Engineer: The target is phosphate propanoyltransferase from the Parcubacteria group, possibly just one domain of it: MKVICEVSNKHCHLTEETSKKSGLNLTKLKDISQPGQWVSKEYYSDGTEDFRVIMPCRSEDQFELSLTDWIKRFGRDTEPKWKRNKEAGYVVTLRHLHISDKQAKEFGLKDGDFVSIRKEGIRAGQLDKVLVRISPNFDFRVHLDTDEANALYIKNGEEVDLIVT

The starting design is a 67-residue minibinder: SPSREKLAVAISILQMEVMDGIAGEKGKEILRALREGKATRELIRAFLRDVKPARVVREALEELLRQ

Predicted structure:
């Protein structure tokens, strides 16, 4: 079956405090799939890198990096802070499937399960360990970072094959 | 009472904070109760006492307490 991929660029979630201290007037670039959430036109700078901001503000600051960005910032010999649970600060996001509880039930999926995706073409391949995240409000989407998308030559909004075992 | 839209946004943010581990077990409980329309005043007060959620979540829950 097919699923749409969203390719996540480097972005952050800010507290109200950090947002206010930044002096930025954040304006909407576009809505994202989560209800009431949107990505900013403006970038937040931490002094080293620029991040698109996902609004509304959250209770803790979080900066989501690709693995390439992590390596550039912290070095190849460091273990990334993998985003699985609450992680304030700099994290590398795990590839994941957003799916509604109704669809998850139809596919026999539970929150925390793993699925795979497959892409055909010049950089054909398969990514395993796609983390299933279930919510009634989720659109059916696979979320990849730029490294994962580039490895399989997946453009934002393209469909891939979802493999449920 | 908050509008349906305001409550939907608050639930969306609360869900992300639950999935990120920020809202803890009380966050999981209040999220389930809100989705089922069964959030009691006692549960909301306990959550707000123990957890400091994002402002949009806190404000929506405080509005629920006022009805």
């Amino acid at each position: 079956m097919k699923v749409i991929c969203e390719v996540s660029n480097k972005h952050c979630h800010l507290t109200e405090e950090t947002s206010k201290k930044s002096g930025l007037n954040l304006t909407k670039l576009k809505d994202i799939s989560q209800p009431g959430q949107w990505v900013s036109k403006e970038y937040y700078s931490d002094g080293t890198e620029d991040f698109r901001v996902i609004m509304p503000c959250r209770s803790e600051d979080q900066f989501e990096l690709s693995l390439t960005d992590w390596i550039k910032r912290f070095g190849r010999d460091t273990e990334p802070k993998w985003k699985r649970n609450k992680e304030a600060g700099y994290v590398v996001t795990l590839r994941h499937l957003h799916i509604s509880d109704k669809q998850a039930k139809e596919f026999g999926l539970k929150d925390g399960d793993f699925v795979s995706i497959r892409k055909e073409g010049i950089r054909a391949g398969q990514l395993d360990k796609v983390l299933v995240r279930i919510s009634p409000n989720f659109d059916f989407r696979v979320h990849l970072d730029t490294d994962e998308a580039n490895a399989l030559y997946i453009k934002n909004g393209e469909e891939v094959d979802l493999i449920v075992t | 009472s908050p509008s349906r839209e305001k409550l939907a946004v608050a639930i969306s943010i609360l869900q992300m904070e639950v999935m990120d581990g920020i809202a803890g077990e009380k966050g999981k409980e209040i999220l389930r109760a809100l989705r089922e329309g069964k959030a009691t005043r006692e549960l909301i007060r306990a959550f707000l006492r123990d957890v400091k959620p994002a402002r949009v979540v806190r404000e929506a829950l405080e509005e629920l307490l006022r009805q």

How does it sit?

Analyst: The binder's first helix lies across target loops around Pro35, Arg58 and Phe138. Its second helix reaches target Ser135 and Pro136, and its fourth meets target Glu16. The structures, and every verdict on whether binding rises, falls or holds, are computed rather than measured. Each variant is built on and compared with the incumbent, the best design so far.

Engineer: What does Ser12→Val do in the binder's first helix?

Analyst: Ser12 rests against target Pro35 and hydrogen-bonds to its backbone and to Gln37. The modelled interface deteriorates, and no reliable placement emerges. Valine has no hydroxyl, so it probably leaves those polar partners unsatisfied.

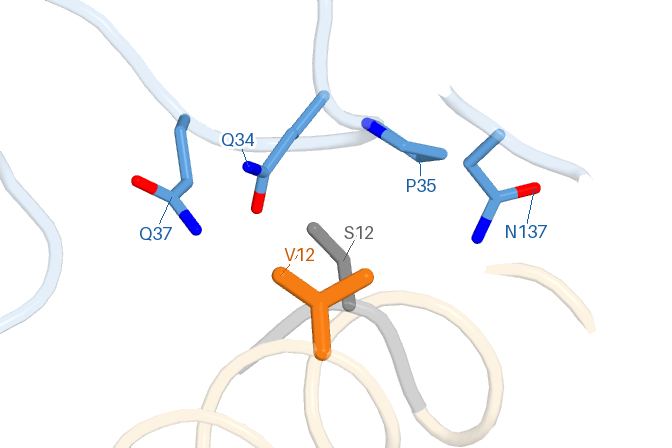
Ser12→Val near target Pro35 and Gln37, with the old side chain gray, the new one orange and target residues blue. Here and below, any dashes link polar atoms that lie close in one sampled model; a bond that most other predictions lack is treated as absent in the text.

Engineer: And Asp20→Gly, further along that helix?

Analyst: Asp20 forms salt bridges with target Arg58 and Lys83, plus a backbone hydrogen bond with Lys86. With glycine the modelled interface deteriorates, leaving the binding mode uncertain. Losing a negative charge beside this basic patch is the likely cost.

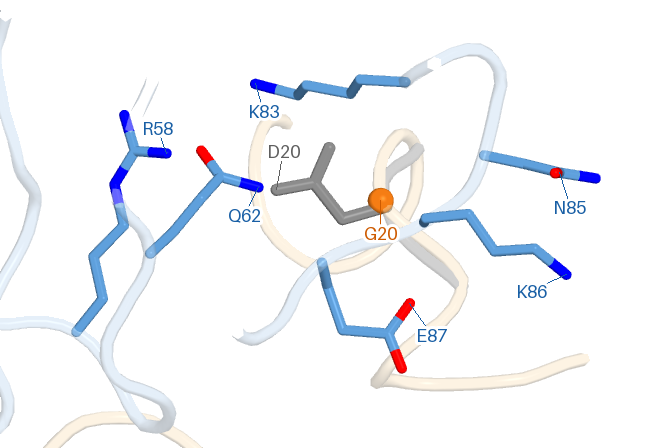
Asp20→Gly with target Arg58, Lys83 and Lys86.

Engineer: How does Gln15→Glu fare?

Analyst: Gln15, on the first helix, lies against target Ser135 and hydrogen-bonds to it. The modelled interface deteriorates and cannot be placed with confidence. Glutamate keeps the shape but adds charge and cannot donate a hydrogen bond; either could matter.

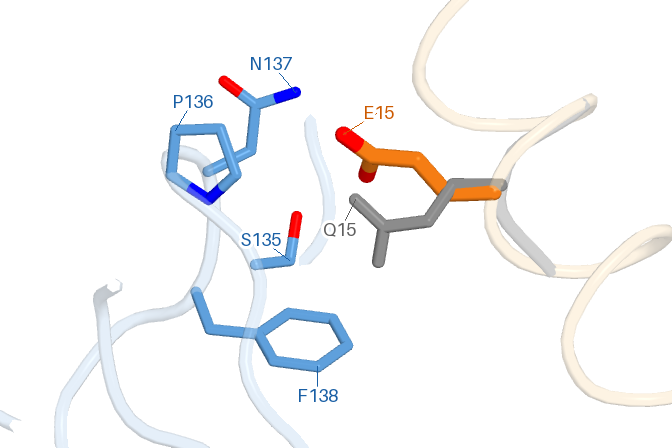
Gln15→Glu laid onto the earlier design's pose, beside target Ser135 and Phe138.

Engineer: What about Arg55→Gln in the fourth helix?

Analyst: Arg55 leans on target Glu16 and makes a salt bridge with it. The modelled interface improves, making this the incumbent. Gln55 still touches Glu16 without the bridge, while binder Val9 loses contact with target Gly36, and binder Met16 with Phe138. The bridge seems dispensable, but these losses do not explain the gain.

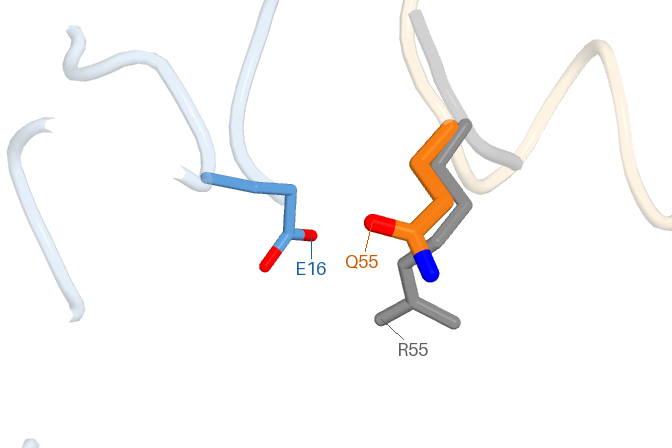
Arg55→Gln beside target Glu16.

Engineer: Back on the first helix, what comes of Ile13→Val?

Analyst: Ile13 sits against target Gln37 and Pro56. With valine the modelled interface improves, and the replacement is kept. Val13 holds both contacts, though binder Val9 gives up one it had acquired with target Pro56. A shorter branched side chain may let the helix settle more comfortably.

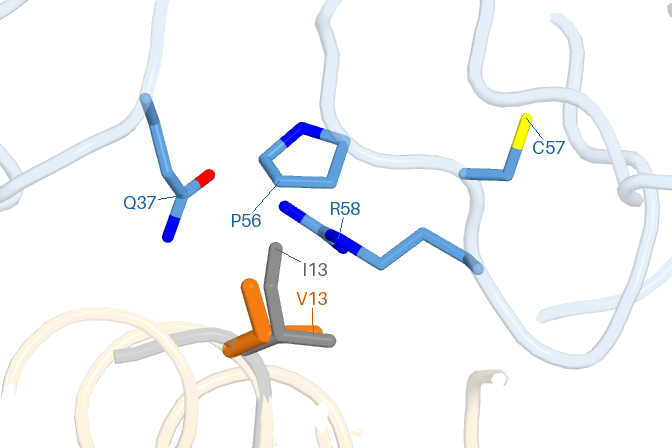
Ile13→Val with target Gln37 and Pro56.

Engineer: What happens with Lys52→Glu?

Analyst: Lys52, in a binder loop, only grazes target Ser59. The modelled interface deteriorates. Glu52 grazes the same residue, but binder Gln15 loses its hydrogen bond to target Ser135. The charge reversal may act indirectly, since little changes locally.

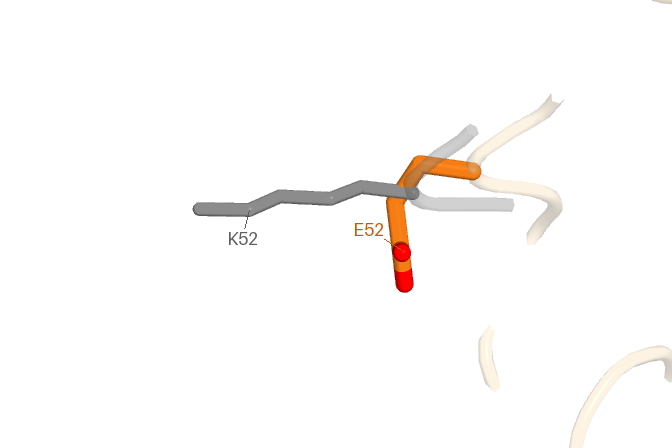
Lys52→Glu, with no target residue close enough to be drawn.

Engineer: And nearby, Ala54→Asn?

Analyst: Ala54 is a loop residue nestled against target Arg58. Here the modelled interface deteriorates sharply, with no dependable arrangement of the chains. A larger, polar side chain plausibly crowds a spot that suits a methyl group.

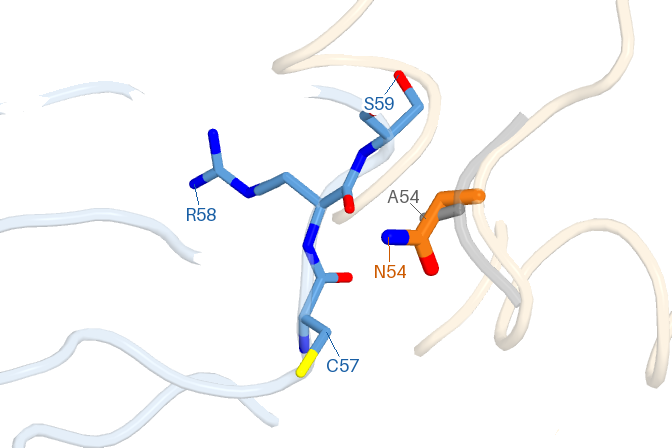
Ala54→Asn laid onto the earlier design's pose, near target Arg58 and Ser59.

Engineer: What does Val9→Ala bring?

Analyst: Val9, early in the first helix, contacts target Gly36 in the incumbent. The modelled interface deteriorates markedly. Ala9 still reaches Gly36, but binder Gln15 loses a contact with target Phe138. Valine's branched bulk may help seat the whole helix.

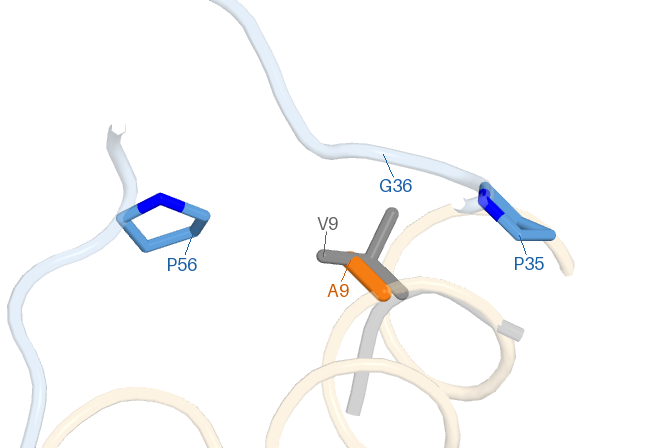
Val9→Ala with target Pro35, Gly36 and Pro56.

Engineer: How about Gln55→Met?

Analyst: Gln55 rests on target Glu16. The modelled interface is essentially unchanged, so glutamine stays. Met55 makes the same contact, suggesting that a neutral side chain of about this length serves whether or not it is polar.

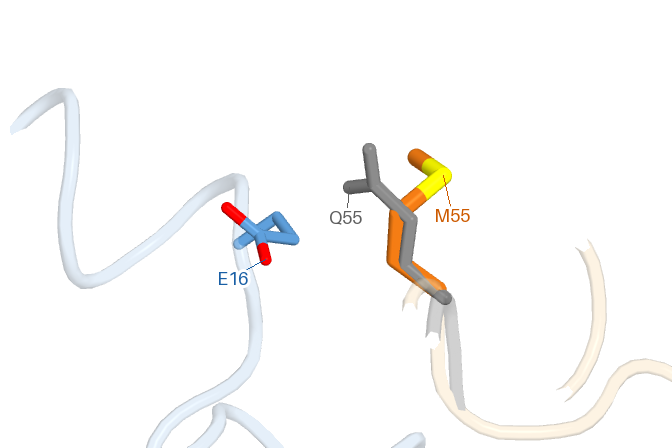
Gln55→Met beside target Glu16.

Engineer: What follows from Lys52→Met?

Analyst: Lys52 again has only its glancing contact with target Ser59. The modelled interface deteriorates severely, and the binder's position becomes uncertain. Both replacements here remove a positive charge, which may matter to the loop or to longer-range attraction. Direct contacts do not account for it.

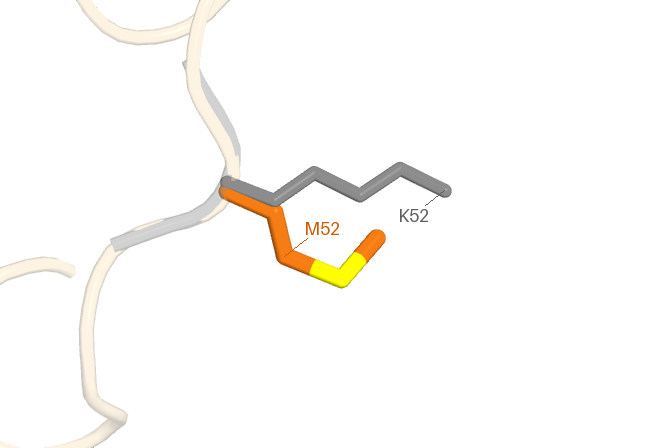
Lys52→Met laid onto the earlier design's pose, with no target residue near enough to be drawn.

Engineer: On the second helix, what does Arg35→Glu do?

Analyst: Arg35 hydrogen-bonds to target Ser135 and lies against Pro136. This time the modelled interface deteriorates. Glu35 keeps the proline contact but loses the hydrogen bond, so arginine's reach and donor groups probably count.

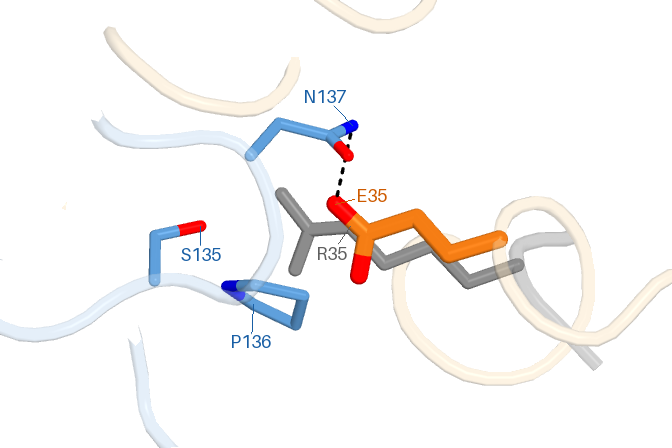
Arg35→Glu with target Ser135 and Pro136.

Engineer: And Val9→Thr?

Analyst: Val9 sits against target Gly36. The modelled interface improves, and this variant becomes the incumbent. Thr9 touches both Gly36 and target Pro56. Threonine retains the branching that alanine lacks, and its hydroxyl may suit a partly exposed site, although no new hydrogen bond appears.

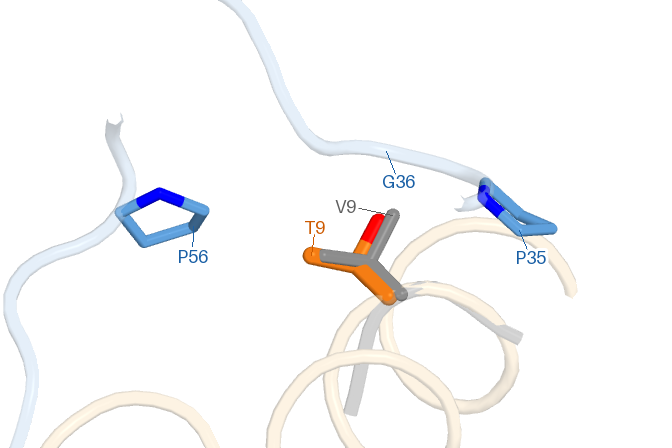
Val9→Thr with target Gly36 and Pro56.

Engineer: Where does Gln15→Thr lead?

Analyst: Gln15 has its hydrogen bond and close contact with target Ser135. With threonine, the modelled interface deteriorates. Thr15 instead hydrogen-bonds to target Asn137 and rests on Phe138, apparently a poor trade. Together with the glutamate result, this suggests the site prefers both glutamine's length and its neutral amide.

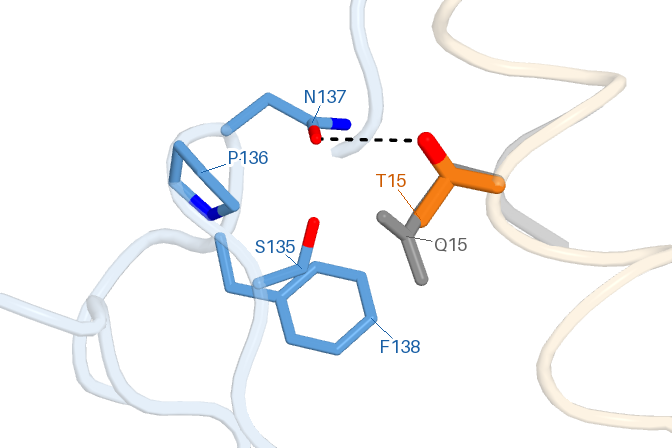
Gln15→Thr with target Ser135, Asn137 and Phe138.

Engineer: What is the effect of Glu17→Pro?

Analyst: Glu17, in the first helix, hydrogen-bonds to both the backbone and side chain of target Ser59. The modelled interface deteriorates greatly, and no credible complex results. Proline cannot make those bonds and tends to distort helices, so both effects may contribute.

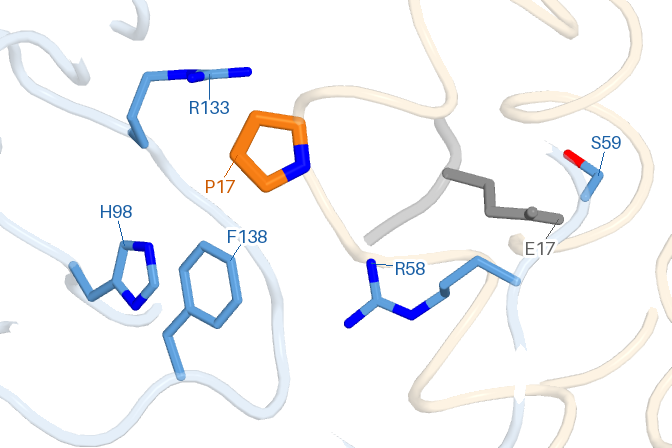
Glu17→Pro laid onto the earlier design's pose, near target Arg58 and Ser59.

Engineer: What about Ser12→Met together with Gly21→Val?

Analyst: Ser12 hydrogen-bonds with target Pro35 and Gln37, while Gly21, in the loop after the first helix, just brushes target Asn85 and Lys86. The modelled interface deteriorates steeply, without a trustworthy placement. Methionine removes the hydroxyl, as valine did at that position, and Val21 could strain a loop that relies on glycine's flexibility. Their shares cannot be separated.

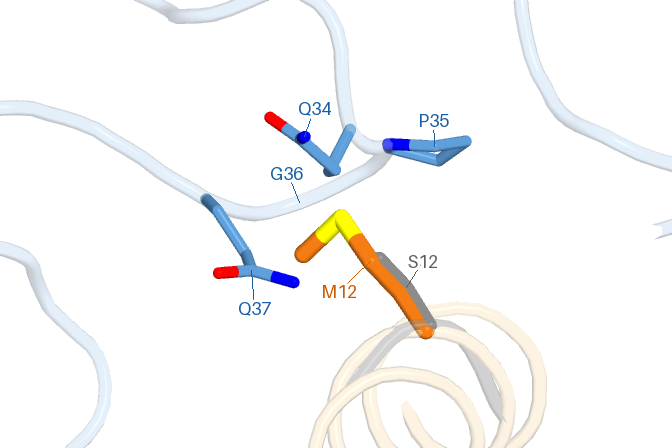
Ser12→Met laid onto the earlier design's pose, with target Pro35 and Gln37.

Engineer: And Ala8→Ile with Met16→Gly, both on the first helix?

Analyst: Ala8 hardly reaches target Pro35, and Met16 lies against target Arg58 and Phe138 in the incumbent. The modelled interface improves, and both replacements carry forward. Ile8 remains marginal at Pro35, and Gly16 only skims Arg58. Binder Asp20 regains a salt bridge with Arg58 that had lapsed, but loses its backbone bond to Lys86 and comes near the like-charged target Glu64. Removing methionine may give Arg58 room, though neither replacement can be credited alone.

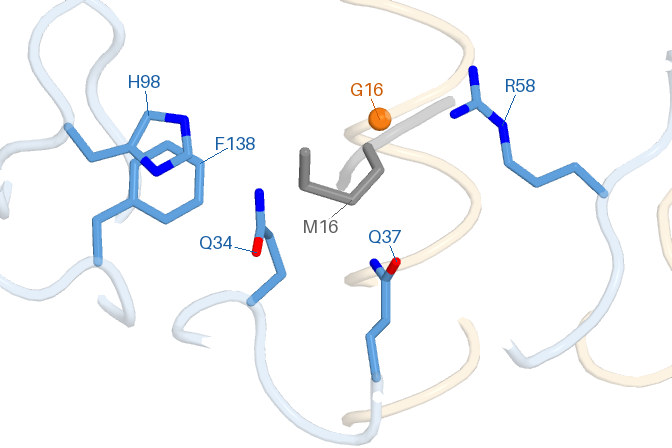
Met16→Gly with target Gln37, Arg58 and Phe138.

Engineer: How does Gln15→Met with Glu17→Asp turn out?

Analyst: Gln15 hydrogen-bonds to target Ser135; Glu17 lies along target Arg58 and hydrogen-bonds to Ser59. The modelled interface deteriorates by a wide margin, and the docking is left in doubt. Methionine lacks the amide, and aspartate may be too short to reach Ser59. Either or both could be responsible.

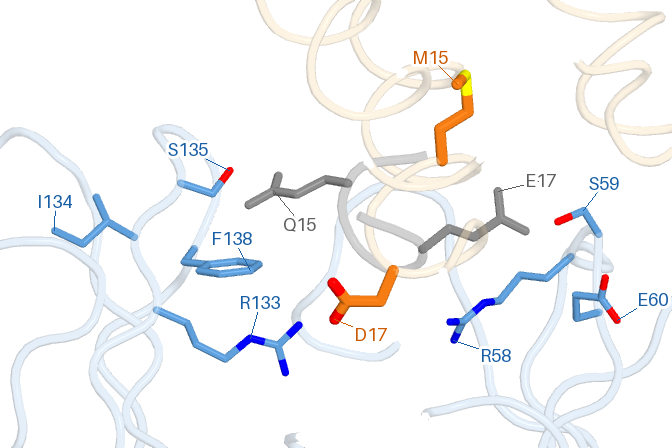
Gln15→Met and Glu17→Asp laid onto the earlier design's pose, with target Arg58, Ser59 and Ser135.

Engineer: What does Ile22→Lys do?

Analyst: Ile22, in the loop after the first helix, rests against target Glu60. The modelled interface deteriorates heavily, with no convincing position for the binder. Lysine might seem a natural partner for glutamate, but isoleucine probably supplies nonpolar packing or loop support that a flexible, charged side chain cannot.

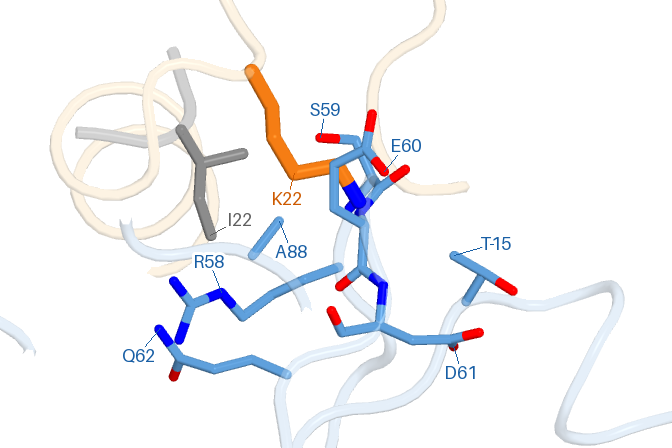
Ile22→Lys laid onto the earlier design's pose, near target Arg58 and Glu60.

Engineer: Which design comes out best overall?

Analyst: The one carrying Ala8→Ile, Val9→Thr, Ile13→Val, Met16→Gly and Arg55→Gln. Its modelled interface is confidently placed and improves greatly on the start. Its sequence is: SPSREKLITAISVLQGEVMDGIAGEKGKEILRALREGKATRELIRAFLRDVKPAQVVREALEELLRQ

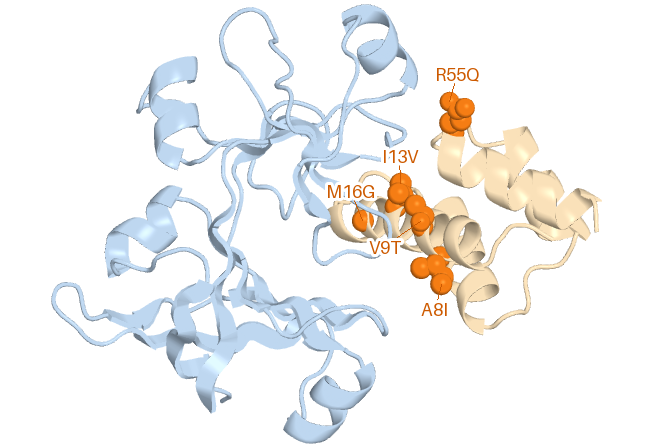
The final complex, with the target pale blue, the binder pale orange and side chains that differ from the start as orange spheres.

Engineer: So what does this target want from a binder?

Analyst: The predictions favor a first helix with well-matched polar side chains: Ser12 for target Pro35 and Gln37, Gln15 for Ser135, and Glu17 for Ser59. Binder Asp20 ends up pairing with target Arg58, Lys83 and Arg133, so an acid belongs there. Compact, branched Thr9 and Val13 suit the patch around target Gly36 and Pro56. Gly16 is favored in company with Ile8. Binder Met19, against target Arg133 and Phe138, and Val56, against target Pro56, also contribute contacts but are untested.

Beyond that helix, the predictions favor a hydrophobic residue at binder position 22, arginine at 35, lysine at 52, a small residue at 54, and neutral glutamine or methionine at 55. They argue against stripping out the hydrogen-bonding groups, shrinking position 9 to alanine, putting proline at 17, enlarging position 54, or adding a charge at 22 merely because the opposite charge is nearby.